Designing a helical minibinder against a Paraburkholderia phospholipase D-like protein

The chemical problem at this site is how to hold on to a greasy, mostly helical surface. It offers aromatic rings, leucines and other small or branched side chains, but few charges to pair with, so a binder has to match its shape closely. The target is a phospholipase D-like domain-containing protein from an unclassified Paraburkholderia, possibly just one domain of it. Every structure and outcome here is computed, and none rests on a binding measurement.

Target sequence: SLEPDLAPKTVASLGTLRRRRRNRNEALWAGGQPCVAFVARDNLINRRAIEKAYLTAIGQARSEVLLANPYFMPGRKLRRALVYAARRGVDVKLIIGRKEFTALDYAVPFLYRALLKAGVQIAEYEKTLLHGKVAVVDSNWGTVGSSNLDALSLMLNNEANVVLVNDPSIGALREAILVAFKDSRRIDEARYEARPAGERFLNWLAYTSYRAVMKLLTVGGYD

Starting binder, 84 residues: DDLFRLKVRLFVRALKSRFRGAAKHFGFDLNSPRFRRMFDRVTARLDENIRRNERGGRLSKREFFRIFDDFIKFAEEVLEEELR

Backbone model:
């Protein structure tokens, strides 16, 4: 497995975690001090908590965004955030898992064109099943958790991530993601555009079917 | 429930309607016997999967992904066989 140790390496006080639960993003970044926070998504007041954490961190990115996720079917907000970061000159690297579900293997590449044109570097991890749900933004923000970057995880399921701000363990997480990226198959824009017609049709069919299923399973909100 | 089943059926009809246009866009010859066999086989499998899974209300996430995965695997096989 290429997953890093998911247990937090620093012990935060309960007061720190509770103090930042409702106002996490402002407090975590405003002071600049090391912090570990638990961010939970639920169907009450924290419905989009994990998505908001990603959007905030990516929106503030100045140098790099590193993401590794077994499933990458983000809605429009996350896709735009990644595109805009790349357009600002941020080094954006995505590692996307393959080989668990054929339908997702076909559906996910349908989203690659805009990301690749913006300069996002995409690599597909094919050696084993990718189990990591991790990200690092600049050297000062990281997250590890249960949430995939898809509609079910970000909007419907109870999920939790650990968010790290200025924590020493972010460096190790960053290196683990970079090793996995090196071990993954890079998606070349020219080769992507030259895909055989059959594959491009299957990409469309799988993505269109996925979108329809998600509309049936969600209350119209995620894209 | 019945509203959910109606939505599924409308999705299937819309997908079939868009299937030919998408195929033309990607360069398939819609008049070839091979394309017609492919279209018939893939759409028939979609109809069969829907019929088998119309019982009850909403499908679980796992059941939807299983059906979705089975359908795309079948479409891949048909494309390989008919357009070889």
């Amino acid at each position: 497995s290429l997953e890093p140790d998911l247990a937090p390496k620093t012990v935060a006080s309960l007061g720190t975690l509770r103090r930042r639960r409702r106002n996490r993003n402002e407090a975590l970044w405003a002071g600049g001090q090391p912090c570990v926070a638990f961010v939970a998504r639920d169907n009450l007041i924290n419905r989009r908590a994990i998505e908001k954490a990603y959007l905030t961190a990516i929106g503030q990115a100045r140098s790099e965004v590193l993401l590794a996720n077994p499933y990458f079917m983000p809605g429009r907000k996350l896709r735009r955030a990644l595109v805009y970061a790349a357009r600002r000159g941020v080094d954006v690297k995505l590692i996307i898992g393959r080989k668990e579900f054929t339908a997702l293997d076909y559906a996910v590449p349908f989203l690659y064109r805009a990301l690749l044109k913006a300069g996002v570097q995409i690599a597909e991890y094919e050696k084993t099943l990718l189990h990591g749900k991790v990200a690092v933004v600049d050297s000062n923000w990281g997250t590890v958790g249960s949430s995939n970057l898809d509609a079910l995880s970000l909007m419907l399921n109870n999920e939790a991530n650990v968010v790290l701000v200025n924590d020493p363990s972010i460096g190790a997480l960053r290196e683990a993601i970079l090793v996995a990226f090196k071990d993954s198959r890079r998606i070349d824009e020219a080769r992507y555009e030259a895909r055989p017609a059959g594959e491009r049709f299957l990409n469309w069919l799988a993505y269109t079917s996925y979108r329809a299923v998600m509309k049936l399973l969600t209350v119209g909100g995620y894209d | 429930d019945d509203l959910f089943r109606l939505k599924v059926r409308l999705f299937v009809r819309a997908l079939k309607s868009r299937f030919r246009g998408a195929a033309k866009h990607f360069g398939f010859d819609l008049n070839s016997p091979r394309f017609r066999r492919m279209f018939d086989r893939v759409t028939a499998r979609l109809d069969e999967n829907i019929r088998r899974n119309e019982r009850g209300g909403r499908l679980s996430k796992r059941e939807f992904f299983r059906i979705f995965d089975d359908f795309i695997k079948f479409a891949e096989e048909v494309l390989e066989e008919e357009l070889r």

The binder's first and third helices lie against a target helix spanning Ala197 to Leu217, and the third also reaches a neighboring patch from Phe101 to Tyr106. All mutations are in the binder. Each mutant is made from, and compared with, the best design so far, called the parent.

Mutant 1. Ala22Phe/Phe26Tyr/Phe64Leu is strongly disfavored by the calculation. In the first helix, binder Ala22 and Phe26 both rest on target Phe201 and Trp204, with Phe26 also reaching Arg200; their replacements keep only Phe201. In the third helix, Leu64 merely grazes target Val213 and Leu217 and loses Leu216. Packing thins at both ends of the site, so no single mutation can be blamed.

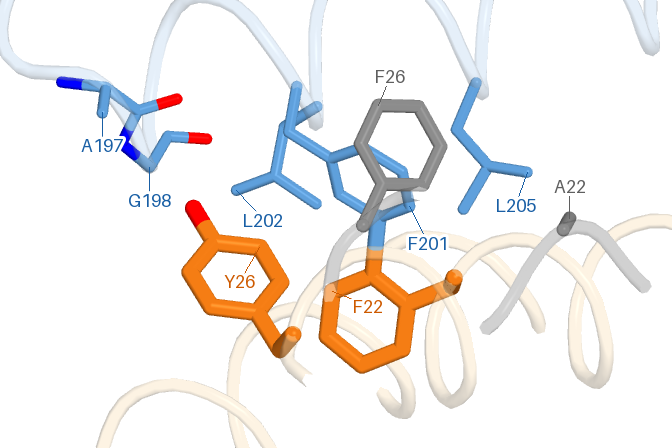
Phe26Tyr and Ala22Phe near target Phe201, Leu202 and Leu205, with the old binder overlaid on the new pose, old side chains gray, new ones orange and target residues blue. In every panel, a dashed line is a polar contact in that particular model; the text follows the consensus of the predictions, so the two can differ.

Mutant 2. The calculation disfavors Ala22Tyr/Phe64Val/Phe68Met. Tyr22 keeps the alanine's aromatic partners, and Met68, in the third helix, trades target Ala206 for Val213. The short Val64 holds Val213 but no longer reaches Leu216 or Leu217, a plausible cost, though the extra bulk at 22 may also matter.

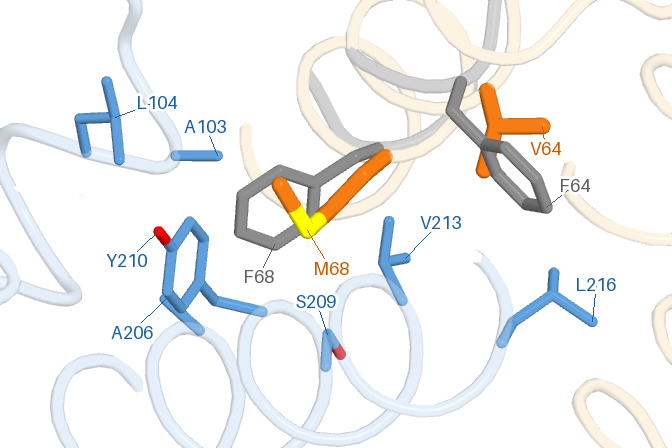
Phe68Met and Phe64Val with target Ala103, Ser209, Tyr210, Val213 and Leu216.

Mutant 3. Arg18Lys/Ala22Tyr is heavily disfavored. Lys18, in the first helix, retains arginine's contact with target Trp204 and adds Thr208, while Tyr22 loses Phe201. The lysine may contribute, but a ring at 22 is again present in a poorer design, suggesting little room beside the target's own rings.

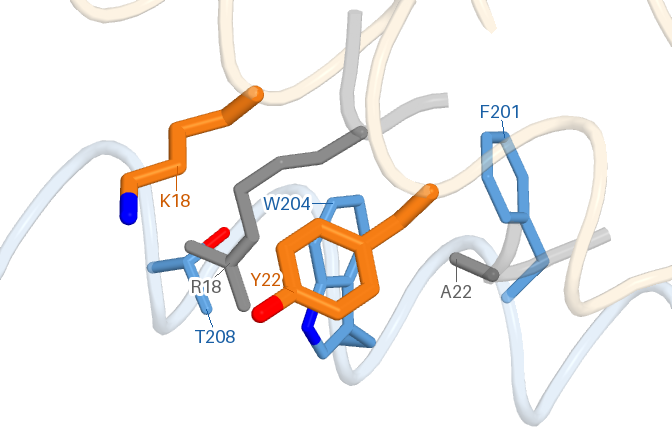
Ala22Tyr and Arg18Lys beside target Phe201, Trp204 and Thr208.

Mutant 4. Phe4Val/Phe28Ile/Asp69Glu is disfavored. Val4, near the binder's N-terminus, loses target Leu216, and Ile28, in the loop after the first helix, loses Phe201. Glu69 preserves aspartate's hydrogen bonds to the backbone of target Thr102 and Ala103 and adds a further bond to Thr102. That gain apparently does not offset the lost aromatic packing.

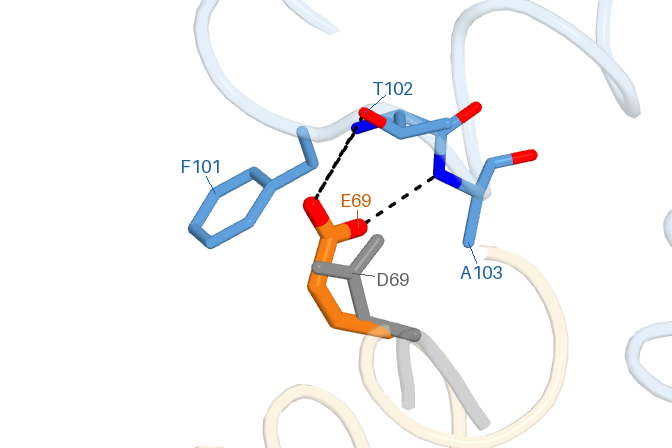
Asp69Glu next to target Phe101, Thr102 and Ala103.

Mutant 5. With Arg18Tyr/Phe28Tyr/Phe68Gln, the calculation shows no real preference, and the parent stays. Tyr18 covers target Trp204 and now Thr208, and Tyr28 keeps a ring on Phe201. Gln68 gives up packing against Ala103 and Tyr210 but hydrogen-bonds to Ser209 and the Ala206 backbone. A polar group seems acceptable here when it finds partners.

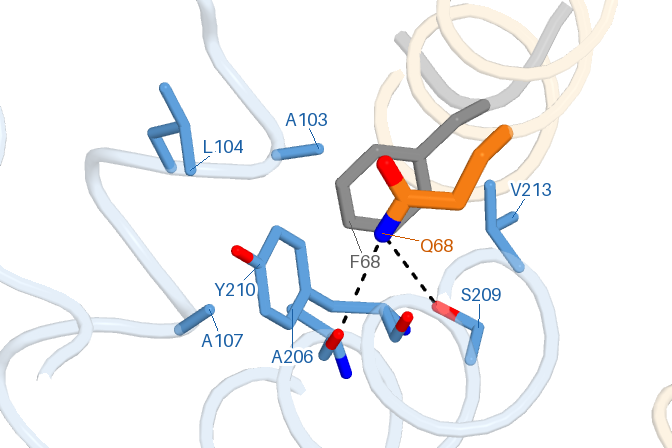
Phe68Gln among target Ala103, Ala206, Ser209, Tyr210 and Val213.

Mutant 6. Arg58Ile/Ile72Val is disfavored by the calculation. Loop position 58 makes no lasting target contact with either side chain. Binder Ile72 bridges both parts of the site, touching Ala103, Tyr106, Leu205 and Ala206. Valine, a methylene smaller, loses Leu205, which is the likelier cause.

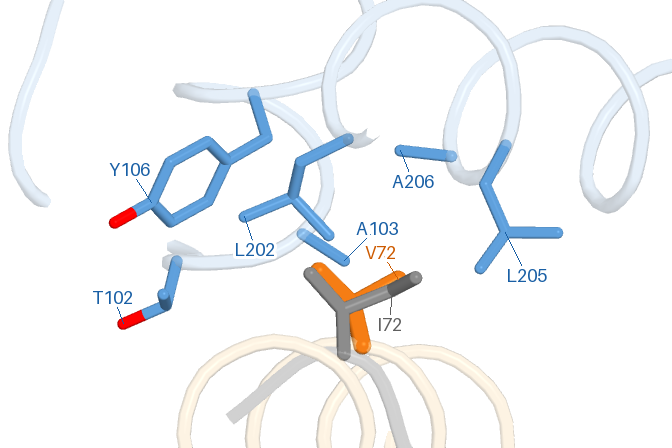
Ile72Val with target Ala103, Tyr106, Leu205 and Ala206.

Mutant 7. Lys61Asn/Arg62Lys/Glu76Ala is favored by the calculation and becomes the parent. All three lie in the third helix. Asn61 reaches target Leu217, where lysine had no steady contact, and position 62 stays off the target. Ala76 forfeits glutamate's hydrogen bond to Tyr106 but still packs against Tyr106 and Leu202. Removing a carboxylate from greasy surroundings may save a desolvation cost, although the mutations are not tested separately.

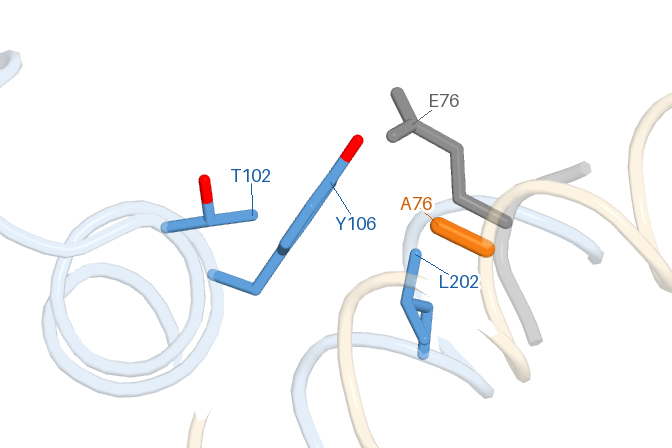
Glu76Ala beside target Thr102, Tyr106 and Leu202.

Mutant 8. The calculation disfavors Ala23Leu/Phe26Leu. Leu23 loses the contact alanine made with target Phe201, and Leu26 keeps Phe201 but not Arg200 or Trp204. Binder Phe19 also comes away from Phe201 and Leu205. Leucines preserve the hydrophobicity, but apparently not the fit of a small residue beside a flat ring.

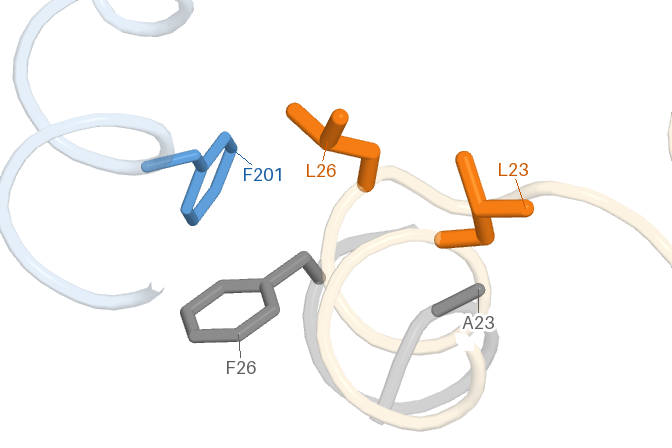
Phe26Leu and Ala23Leu near target Phe201, with the old binder overlaid on the new pose.

Mutant 9. Ala22Phe/Ile72Tyr is strongly disfavored, and the binder shifts on the target. Phe22 leaves target Phe201 and Trp204 for Leu205. Tyr72 hydrogen-bonds to the Leu202 backbone but loses Tyr106 and Leu205, while binder Lys7 and Phe11 slip off Leu216. Large rings in these close-fitting positions probably push the helices out of place.

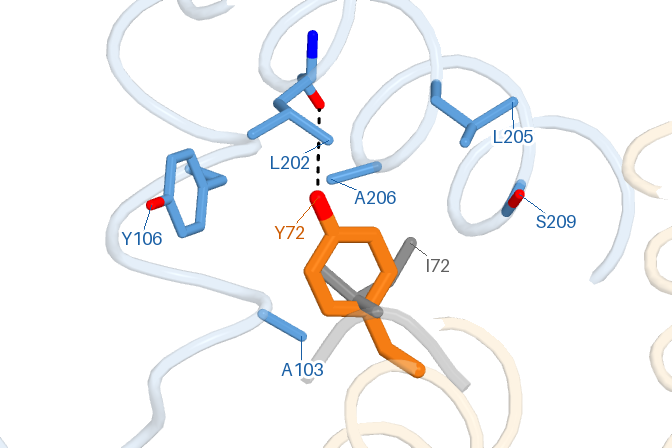
Ile72Tyr among target Ala103, Tyr106, Leu202, Leu205 and Ala206.

Mutant 10. Arg18Leu/Lys73His/Leu79Gln is also heavily disfavored, with an altered pose. Leu18 leaves target Trp204 and only brushes Val213. Late in the third helix, His73 adds a hydrogen bond to Thr102, and Gln79 bonds to the Gly198 backbone but abandons leucine's packing on Phe201 and Leu202. The new hydrogen bonds seem a poor exchange for that nonpolar cover.

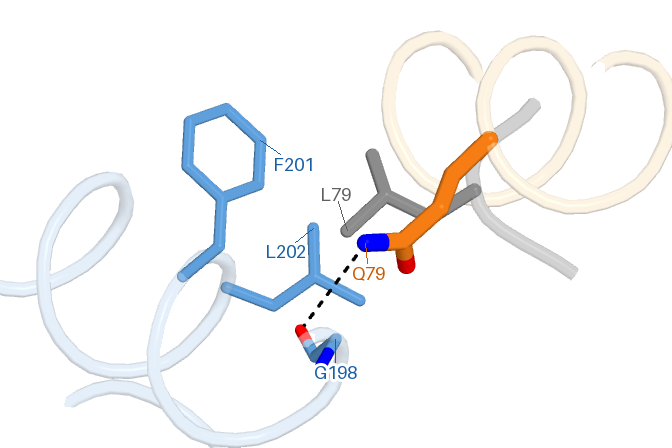
Leu79Gln with target Gly198, Phe201 and Leu202.

Mutant 11. Phe68Leu/Ala75Val is neither favored nor disfavored, so it is not carried forward. Leu68 keeps target Ser209, Tyr210 and Val213 but loses Ala103. Val75, further along that helix, settles against Leu202 and Leu205, which alanine only skimmed. The gains and losses may simply cancel.

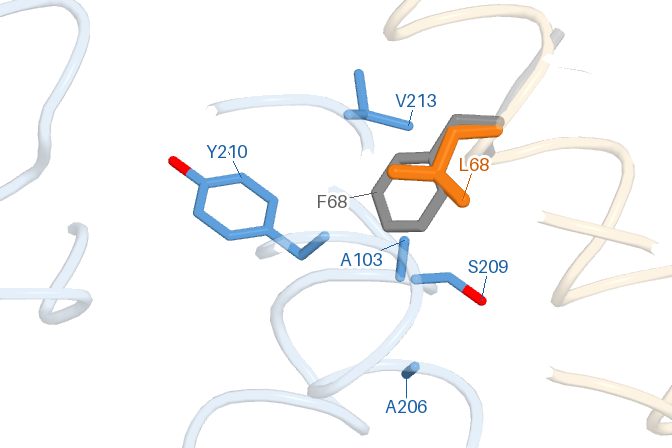
Phe68Leu near target Ala103, Ser209, Tyr210 and Val213.

Mutant 12. The calculation strongly disfavors Leu15Phe/Arg18Leu/Ala76Trp and finds no reliable pose. In the parent, binder Leu15 lies against target Trp204, Leu205 and Thr208, Arg18 against Trp204, and Ala76 against Tyr106 and Leu202. Crowding at 15 or 76 is a reasonable guess, but there are no trustworthy new contacts to check it against.

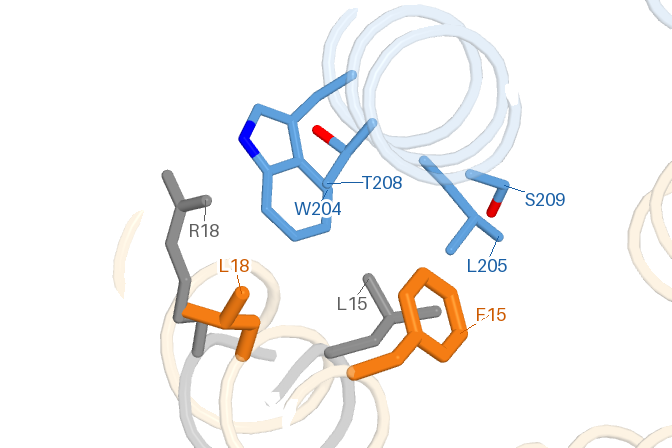
Leu15Phe and Arg18Leu with target Trp204, Leu205, Thr208 and Ser209.

Mutant 13. Phe19Leu/Ala23His/Lys73Ile is strongly disfavored. Binder Phe19 spanned target Phe201 and Leu205, whereas leucine hardly reaches Leu205 and misses Phe201. His23 loses Phe201 too, while Ile73 keeps lysine's contact with Thr102. The damage therefore appears to lie in the first helix.

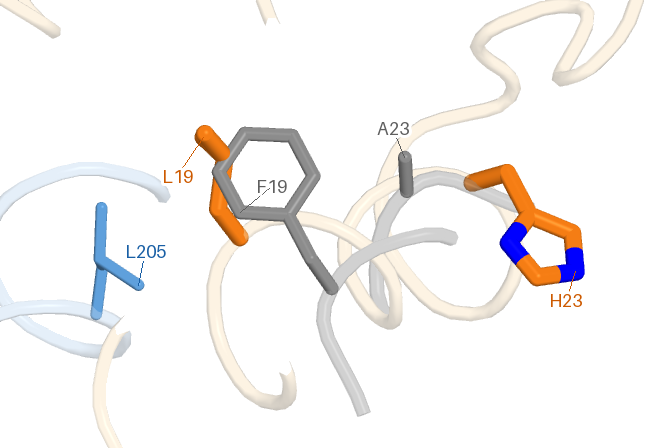
Phe19Leu and Ala23His near target Leu205, with the old binder overlaid on the new pose.

Mutant 14. Ala23Lys/Phe65Ala/Ala76Ser is heavily disfavored, and its placement on the target is uncertain. Phe65, in the third helix, had joined target Phe101 and Leu104 to Tyr210 and Met214, a span alanine is unlikely to cover. The other mutations put a charge where Ala23 met Phe201 and a hydroxyl where Ala76 met Tyr106 and Leu202. Any of them could contribute.

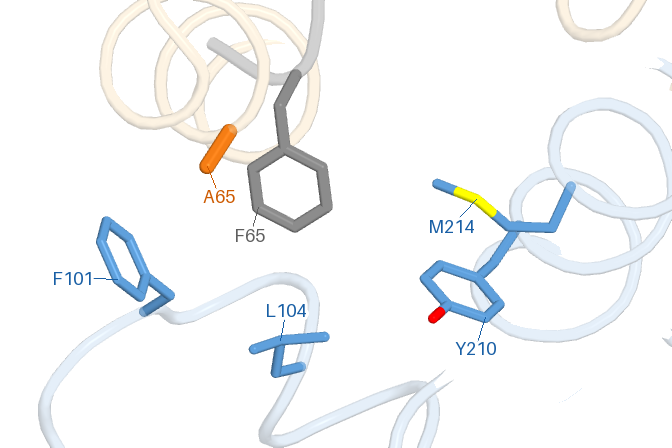
Phe65Ala with target Phe101, Leu104, Tyr210 and Met214.

Mutant 15. The calculation strongly disfavors Arg18Val/Phe26Arg/Arg36Lys, and the pose moves. Val18 trades target Trp204 for Thr208 and Ser209, and Arg26 retains only Phe201. Position 36, in the second helix, stays clear of the target. Both interface mutations let go of Trp204, and binder Phe19 loses Phe201, suggesting that the hold on these rings has loosened.

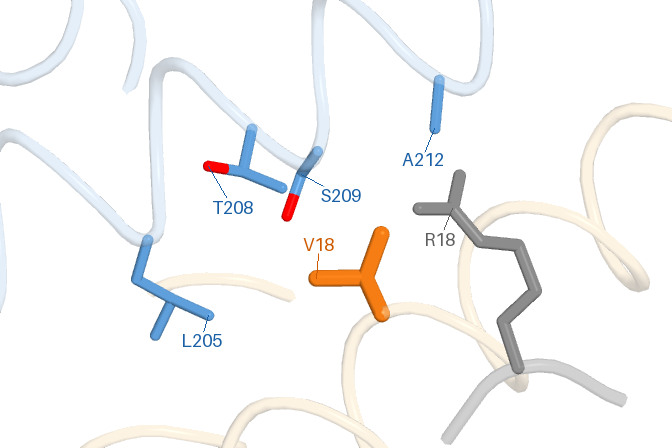
Arg18Val near target Leu205, Thr208, Ser209 and Ala212, with the old binder overlaid on the new pose.

Mutant 16. Phe11Tyr/Phe19Tyr/Lys73Arg is strongly disfavored. In the first helix, Tyr11 moves from target Ala212, Lys215 and Leu216 to Val213, and Tyr19 loses both Phe201 and Leu205. Arg73 adds a hydrogen bond to Thr102. The tyrosine hydroxyls are probably hard to accommodate against this nonpolar surface.

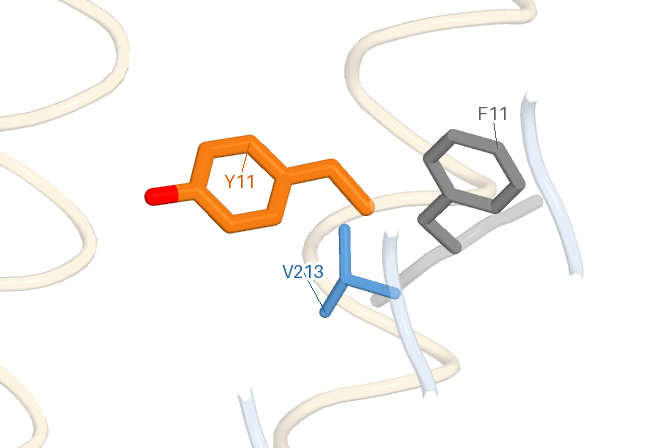
Phe11Tyr beside target Val213, with the old binder overlaid on the new pose.

Mutant 17. Arg18His/Phe68Met leaves the calculation indifferent, and the parent is kept. His18 exchanges target Trp204 for Thr208. Met68 holds Tyr210 and Val213 while releasing Ala103 and Ser209. Its tolerance here suggests that the mutations at 22 and 64 were the greater problem in mutant 2.

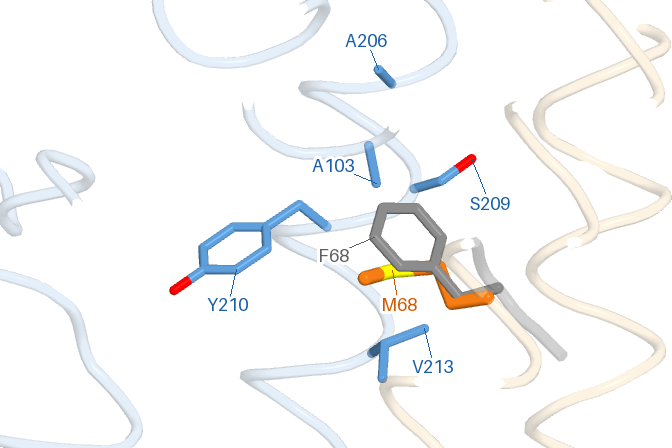
Phe68Met among target Ala103, Ser209, Tyr210 and Val213.

Mutant 18. Ala14Ile/Phe71Met is favored by the calculation and is carried forward. Binder Ala14, in the first helix, had no steady target contact, but isoleucine reaches Ala212 and Leu216. Met71, in the third helix, gives up phenylalanine's contact with Leu205. The new packing at 14 is the more obvious explanation, though neither mutation is tested alone.

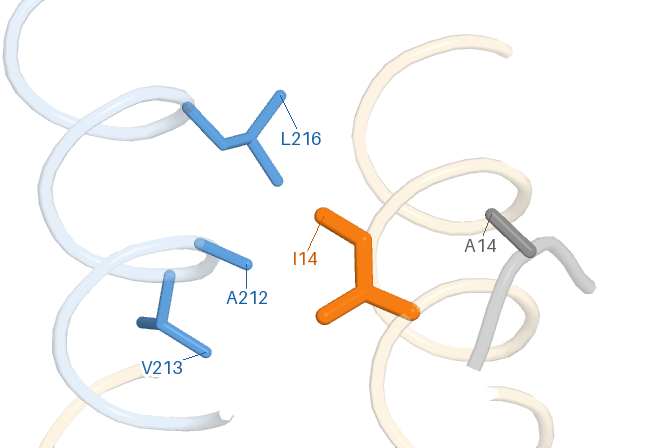
Ala14Ile with target Ala212, Val213 and Leu216.

The best design is mutant 18, which carries Ala14Ile/Lys61Asn/Arg62Lys/Phe71Met/Glu76Ala. The calculation strongly favors it over the start and predicts its interface with confidence.

Final binder: DDLFRLKVRLFVRILKSRFRGAAKHFGFDLNSPRFRRMFDRVTARLDENIRRNERGGRLSNKEFFRIFDDMIKFAAEVLEEELR

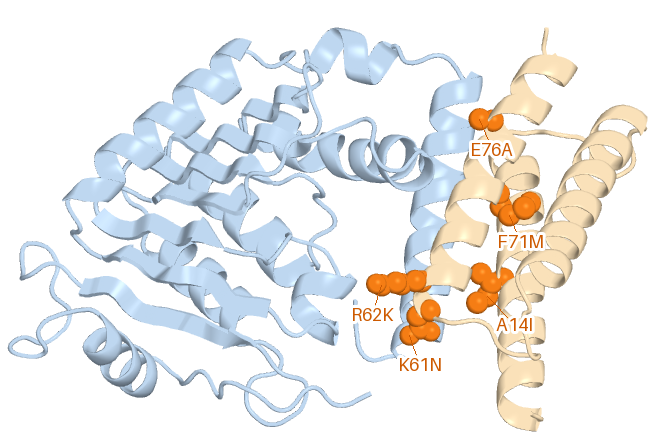
The whole final complex, with the target pale blue, the binder pale orange and side chains that differ from the start as orange spheres.

Against this target, the predictions favor closely fitted nonpolar packing along the whole site, bearing in mind that every mutant changes several residues at once. Around target Phe201, Trp204 and Leu205, they favor phenylalanine at binder positions 19 and 26, alanine at 22 and 23, a ring at 28 and leucine at 79. Toward target Ala212 to Leu217, they favor Phe11, Ile14 and Phe64, with Asn61 at the edge. Between the two target segments, Phe65, Ile72 and a small Ala76 supply the packing, while Asp69 hydrogen-bonds to the backbone of target Thr102 and Ala103.

Binder position 68 appears more forgiving, with glutamine, leucine and methionine each occurring in a neutral mutant. The same goes for tyrosine and histidine at 18, although lysine, leucine and valine there occur only in strongly disfavored ones. The predictions argue against bulk at 22 or 23, shrinking or enlarging Ile72, trimming the interface phenylalanines at 19, 26, 64 and 65, adding hydroxyls at 11 and 19, and giving up broad hydrophobic contact for an extra hydrogen bond.